Nanobody design against the bacterial cell division protein ZapA

Target sequence: MAEVAIAINGRTFSIYCEDGQEQRVTDLSNYVDSRLKDIASAGAANSESHLLVLTSLMLSDEVFDLRQDLEGLSARLKNSEANQNDESEVAQVIDDLAQRIERLSARIKNAG

Starting nanobody, numbered sequentially along the chain: EVQLVESGGGLVQAGGSLRLSCVASGITISGRIMAWYRQPPGNERDWVATIMGHITVYADSVKGRFTVSRDNAKNTLYLQMNSLEPEDTATYYCWDTEDKIWGQGTLVTVSS

Predicted structure:
């Protein structure tokens, strides 16, 4: 068992994880803190707990959007197998998703 | 080059409505955390509203009267202002949290 110190909104927490997961926990905390700082700079939060609620909701909204994109891609791939003329539609969805993933990757790297 | 350009400000009588626009260039506003601020004459800049994904948050002074929205096809952020009061008189700015960019502002004057 490993212990990792993380910082969220300037507060330090101790988190325990499996050995070898320390960097992942650090990366997760940096991503959360980066998104939280963006929300704080946008003026929307009136307290630390409100800020954390908004951060949680935004991260969940992002997960919902990604799930919907994956479901849409899966449906188009099934249709593409049944209809060869849909190749350009599938390519466009893949390109759009790749760009979205690249933006998320950049946010993770900048946070770390 | 990233730019935000506000427009739609003007003189309006109390109880009236205006719609402000913030046209973005050099970035895609879809999914970004963006906000409206206002600076009353001789005062500091005050937060008005924030949009983050499908979530909107408003200052208490404007709740129920103002609505923030965006049109991704036009790359434009909107602020619909209804039931305007003289206290709403200010220069209104849009704000992009990711690139930390302000627009030039658009003046709204509400006469009694």

All structures and binding effects described here were computed, not measured.

1. The first variant combined I33V in CDR1 with M52I and G53R in CDR2, and it scored above the starting design. Gly53 had only grazed ZapA's Asp61, whereas Arg53 formed salt bridges with Asp61 and Asp65 and lay against Met58 and Glu62. Val33 added target Ile39 to its contacts, and Ile52 added Met58, although binder Glu98 now sat near the like charge of target Asp38. Arginine plausibly suited this acidic stretch of helix, but no swap was tested alone. The variant became the parent, the design on which further swaps were made.

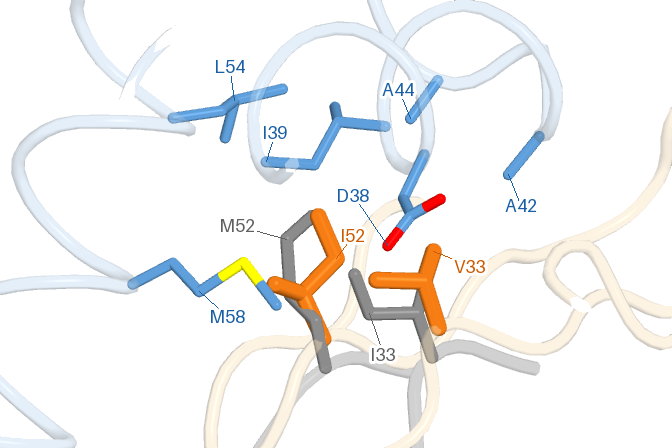
I33V and M52I, with old side chains in gray, new ones in orange and ZapA residues, including Asp38, Ile39, Leu54 and Met58, in blue. Throughout, dashed lines are the polar contacts of just the one model drawn; the text follows the consensus of the predictions, so the two can differ.

2. K100R in CDR3 was predicted to be harmless, with no gain either. Lys100 had brushed ZapA's Ser41, and the arginine found no lasting contact. The swap preserved the charge at a position that seemed to contribute little, and the parent was kept.

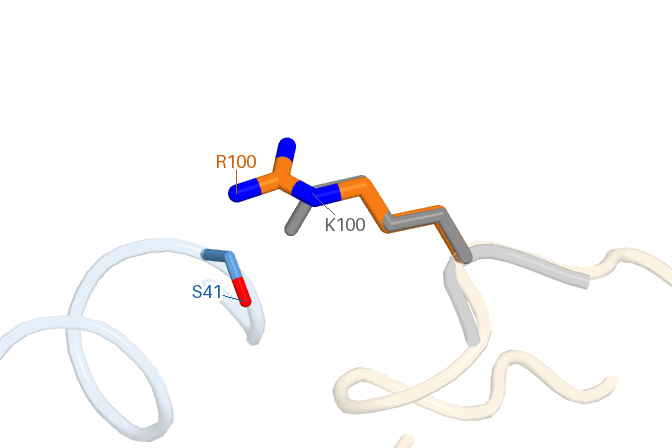
K100R beside ZapA's Ser41.

3. With I55T in CDR2, predicted binding was essentially unchanged. Ile55 had rested against target Leu57, while the smaller, more polar threonine only skimmed Leu54 and Leu57. That hydrophobic contact apparently mattered little. The parent retained Ile55.

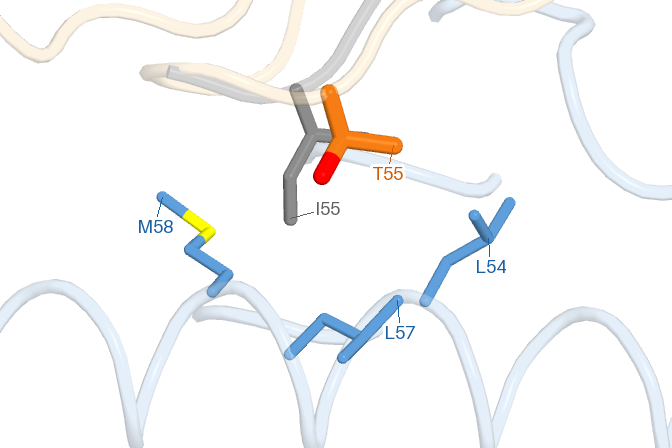
I55T with target residues Leu54, Leu57 and Met58.

4. The variant carrying I52Y, H54Y and T97L scored far below the parent. In the parent, Ile52 sat among ZapA's Ile39, Leu54 and Met58, His54 hydrogen-bonded to Asp61, and Thr97 touched Asp38 and Ala42. The variant could not be placed reliably on the target, so its contacts were unknown. All three side chains grew, which suggested crowding without identifying a culprit. The swaps were dropped.

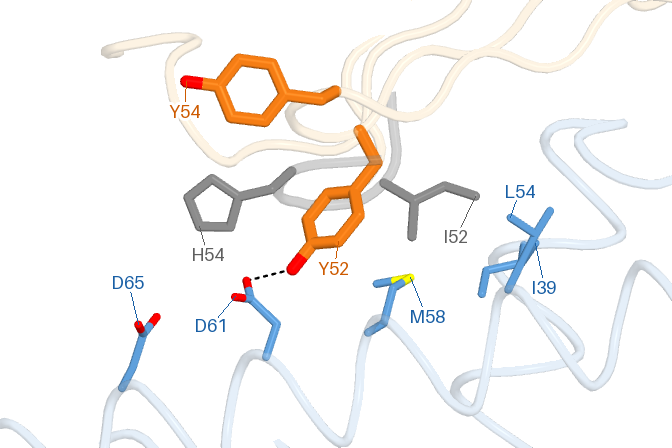
I52Y and H54Y with ZapA's Ile39, Leu54, Met58, Asp61 and Asp65.

5. T97M in CDR3 was predicted to destabilize the complex. Methionine kept the threonine's contact with target Asp38 but not the one with Ala42. Elsewhere, binder Val33 lost touch with Asp38 and Ile39, and binder Trp95 lost its hydrogen bond to the backbone of ZapA's Ser41. The longer side chain may have pushed its neighbors off the helix. It was not carried forward.

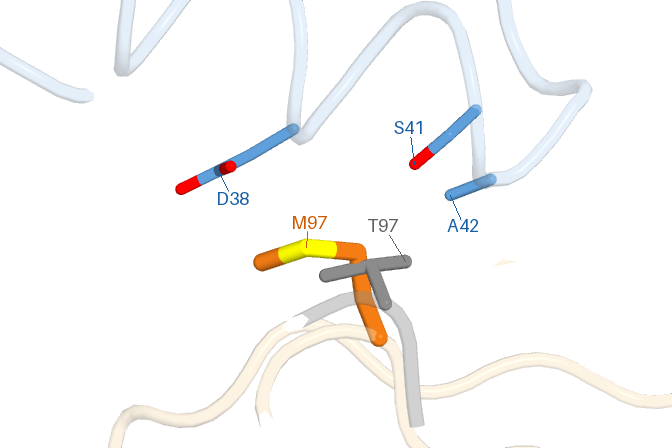
T97M near target Asp38, Ser41 and Ala42.

6. The predicted effect of V33S was strongly negative. Val33 had fitted against ZapA's Asp38, Ile39 and Met58, and with serine there was no trustworthy model of the complex. A small hydroxyl-bearing side chain is a poor partner for isoleucine and methionine, so the likely cause was the loss of nonpolar packing. Val33 stayed.

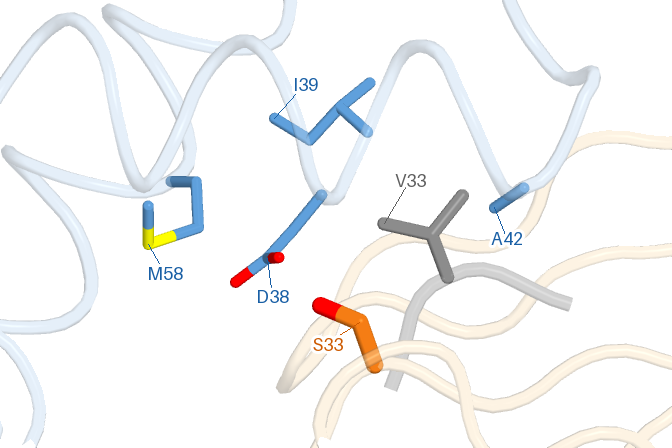
V33S with ZapA's Asp38, Ile39, Ala42 and Met58.

7. Predicted binding was stronger with T97A. Alanine still touched target Asp38 and gave up the threonine's contact with Ala42, which binder Trp95 now took over. Binder Glu98 also recovered a salt bridge with target Arg107 that the starting design had made. Set beside the methionine result, this suggested that a small residue at position 97 let CDR3 settle more closely on the helix. This variant became the parent.

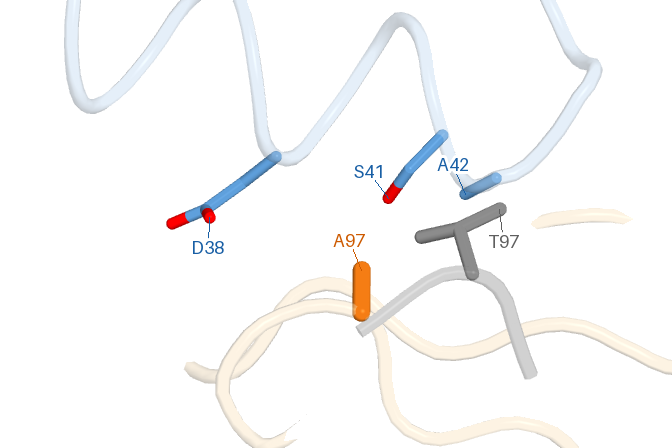
T97A alongside target Asp38, Ser41 and Ala42.

8. E98P, at the next position in CDR3, was predicted to stabilize the complex. Glu98 had paired with ZapA's Arg107 but also lay close to the negative Asp38. Proline gave up the salt bridge and nestled against Asp38 instead. Relief of charge repulsion, the new packing and a stiffer loop could each have contributed. Pro98 was carried into the new parent.

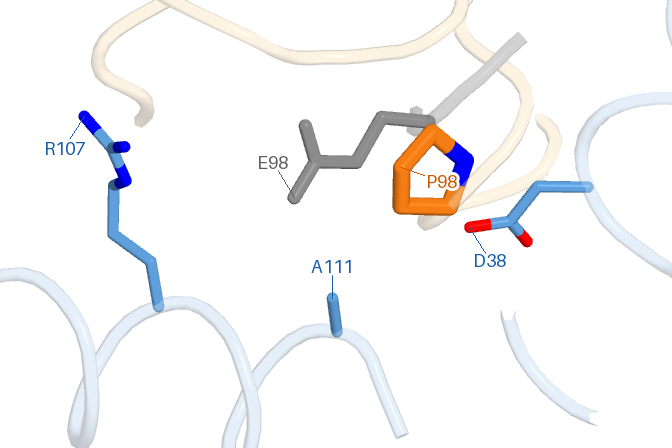
E98P with ZapA's Asp38, Arg107 and Ala111.

9. Together, S30I, A35F and T50S made predicted binding much weaker. Ser30 had no regular partner, but Ala35 had touched target Ala42, and Thr50 had hydrogen-bonded to the Ala42 backbone while contacting Ala44. No dependable binding arrangement emerged for the variant. A phenyl ring in the space of a methyl group was a plausible cause, though the other swaps could not be excluded. None was kept.

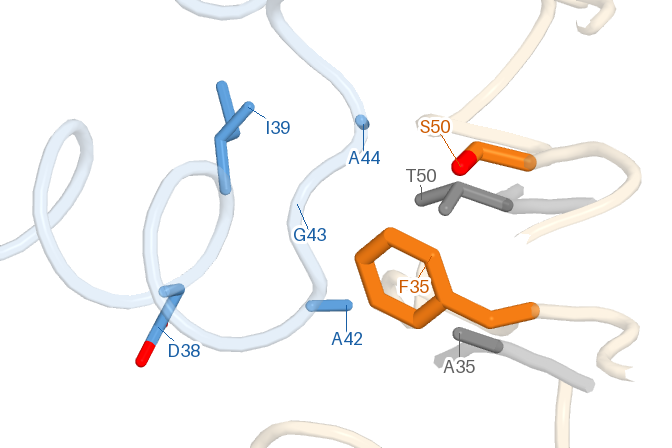
A35F and T50S with target Asp38, Ile39, Ala42, Gly43 and Ala44.

10. A variant with T28I, S30L and I52V scored below the parent. Binder positions 28 and 30 made no persistent contact before or after. Val52 still reached ZapA's Ile39 and Met58 but, being one carbon smaller than isoleucine, no longer packed against Leu54. Poorer filling of this hydrophobic patch was the most visible explanation, although indirect effects from CDR1 remained possible. The parent stood.

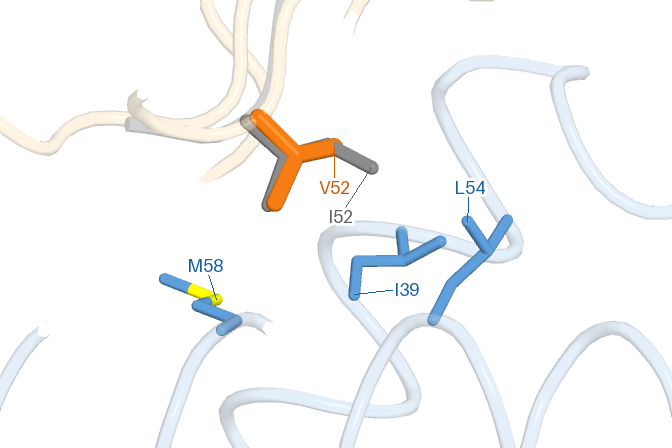
I52V among ZapA's Ile39, Leu54 and Met58.

11. D99E in CDR3 had a neutral predicted effect. Neither aspartate nor the longer glutamate engaged the target consistently, so extending the same charge appeared to make no difference to the interface. Asp99 remained.

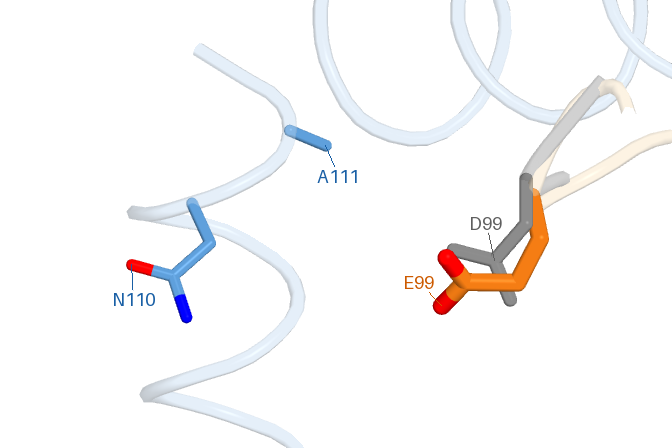
D99E with target Asn110 and Ala111.

12. K100R, now on a parent containing Ala97 and Pro98, scored about level with that parent. Lys100 had no stable contact here, whereas Arg100 formed a salt bridge with ZapA's Asp38 and leaned on Ser41. Binder Trp95 also gained a hydrogen bond to Ser41. These added contacts did not explain the flat result, though exposed salt bridges often return little because water competes for both charges. The swap was not adopted.

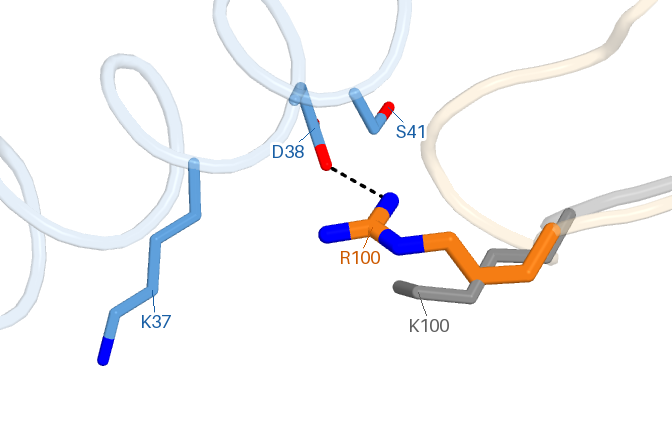
K100R with ZapA's Lys37, Asp38 and Ser41.

13. G31N in CDR1 was predicted to be harmless. Glycine and asparagine alike made only glancing contact with target Met58, so the position seemed to have room for a side chain without profiting from this one. The parent kept Gly31.

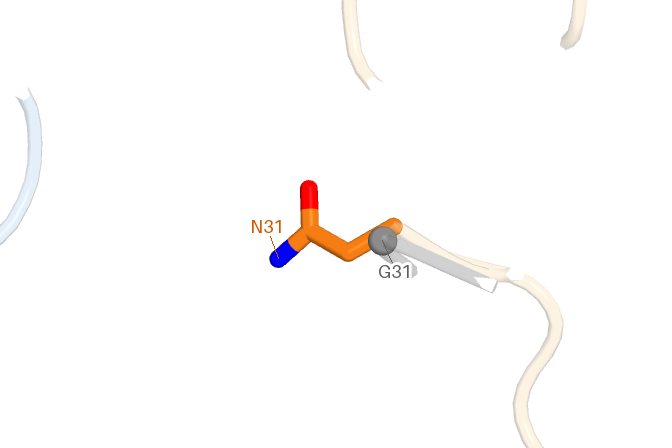
G31N, with no target residue near enough to be drawn.

14. Predicted binding stayed about the same with T28D. Neither the old nor the new CDR1 side chain held a contact with ZapA, and the added negative charge evidently found no lasting partner. Thr28 was retained.

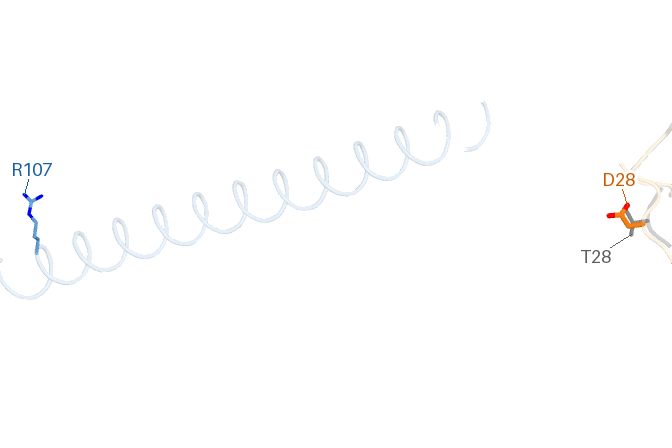
T28D and ZapA's Arg107.

15. The S30E variant scored on a par with the parent. Like the serine it replaced, the glutamate formed no sustained interaction with the target, consistent with this part of CDR1 lying outside the working interface. The parent was unchanged.

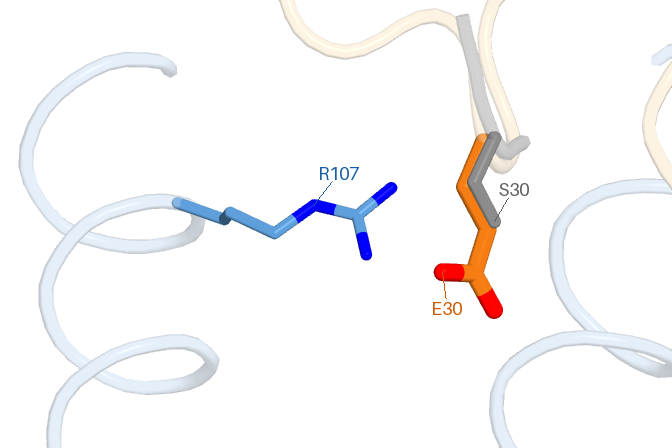
S30E and target Arg107.

16. P98N was predicted to be harmful. Asparagine replaced the proline's packing against ZapA's Asp38 with a hydrogen bond to the same residue, while binder Tyr37 lost its hydrogen bond to the backbone of target Gly43. Since asparagine is also uncharged, proline's advantage probably went beyond removing a negative charge and involved its shape or rigidity. Pro98 stayed.

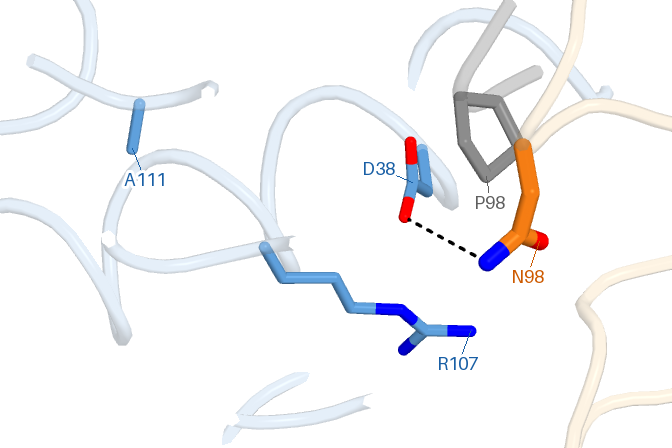
P98N with target Asp38, Arg107 and Ala111.

17. H54Y, made alone in CDR2, had a negative predicted effect. His54 had both lain against ZapA's Asp61 and hydrogen-bonded to it, and tyrosine preserved only the packing. Histidine's ring nitrogen was presumably well placed for the carboxylate in a way that the more distant tyrosine hydroxyl was not. The parent kept His54.

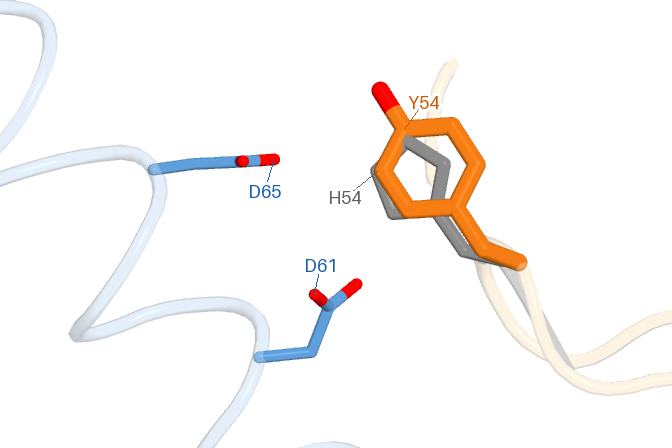
H54Y beside ZapA's Asp61 and Asp65.

18. A97L was predicted to destabilize the complex severely. Leucine reached target Ser41 and Ala42 in addition to Asp38, which alanine had touched. However, binder Trp95 lost its packing with Ala42, Pro98 lost its contact with Asp38, and Tyr37 lost its hydrogen bond to the Gly43 backbone. As with methionine, bulk here seemed to act as a wedge, and it may also have contributed to the result of variant 4. The swap was discarded.

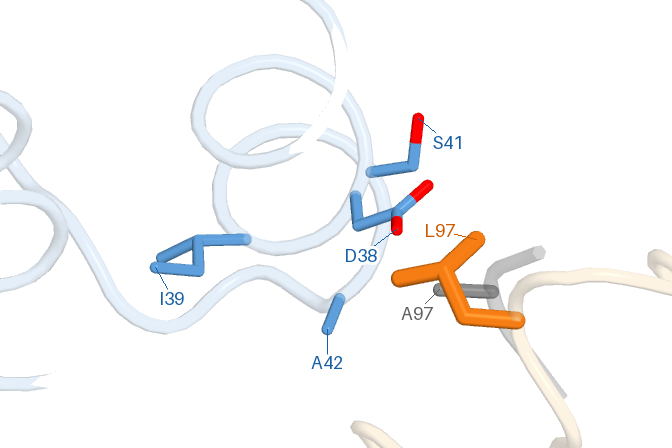
A97L with ZapA's Asp38, Ile39, Ser41 and Ala42.

The best design overall was variant 8, which carried I33V, M52I, G53R, T97A and E98P. It scored far above the starting nanobody, and its interface was predicted with confidence.

Final sequence: EVQLVESGGGLVQAGGSLRLSCVASGITISGRVMAWYRQPPGNERDWVATIIRHITVYADSVKGRFTVSRDNAKNTLYLQMNSLEPEDTATYYCWDAPDKIWGQGTLVTVSS

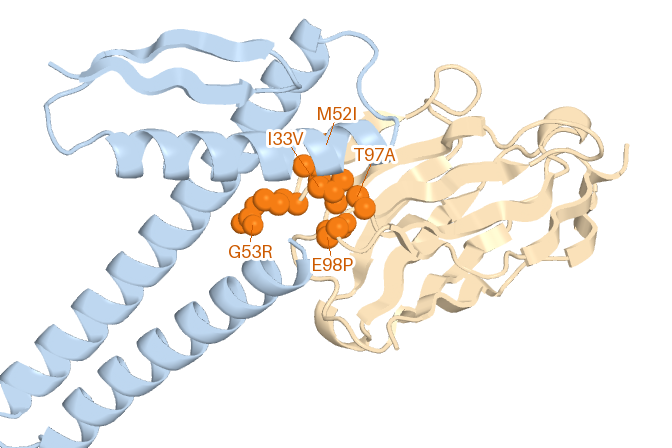
The whole final complex, with ZapA in pale blue, the nanobody in pale orange and the side chains that differ from the start as orange spheres.

The predictions favored medium-sized hydrophobic side chains over ZapA's Ile39, Leu54 and Met58, supplied by binder Val33 and Ile52. At the adjoining acidic patch they favored a hydrogen-bonding His54 against target Asp61, accompanied by a positive Arg53 that reached Asp61 and Asp65. Single swaps supported the choices at 33 and 54, while the evidence for 52 and 53 came only from combinations.

Along the target stretch from Asp38 to Ala44, where helix gives way to loop, the predictions favored a close fit. Binder Tyr37, Trp47, Thr50 and Trp95 hydrogen-bonded to the ZapA backbone, with a small Ala35, a small Ala97 and a rigid, uncharged Pro98 beside them.

The changes to avoid, by these predictions, were bulk at binder position 97, serine at 33, tyrosine at 54, and glutamate or asparagine at 98. Phenylalanine at 35 and tyrosine or valine at 52 were suspect but never isolated. The single swaps tried at 28, 30, 31, 55, 99 and 100 made little difference. Extra contacts from one side chain did not ensure a better score, and the variants seen to lose a hydrogen bond to the backbone of target Ser41 or Gly43 all had weaker predicted binding.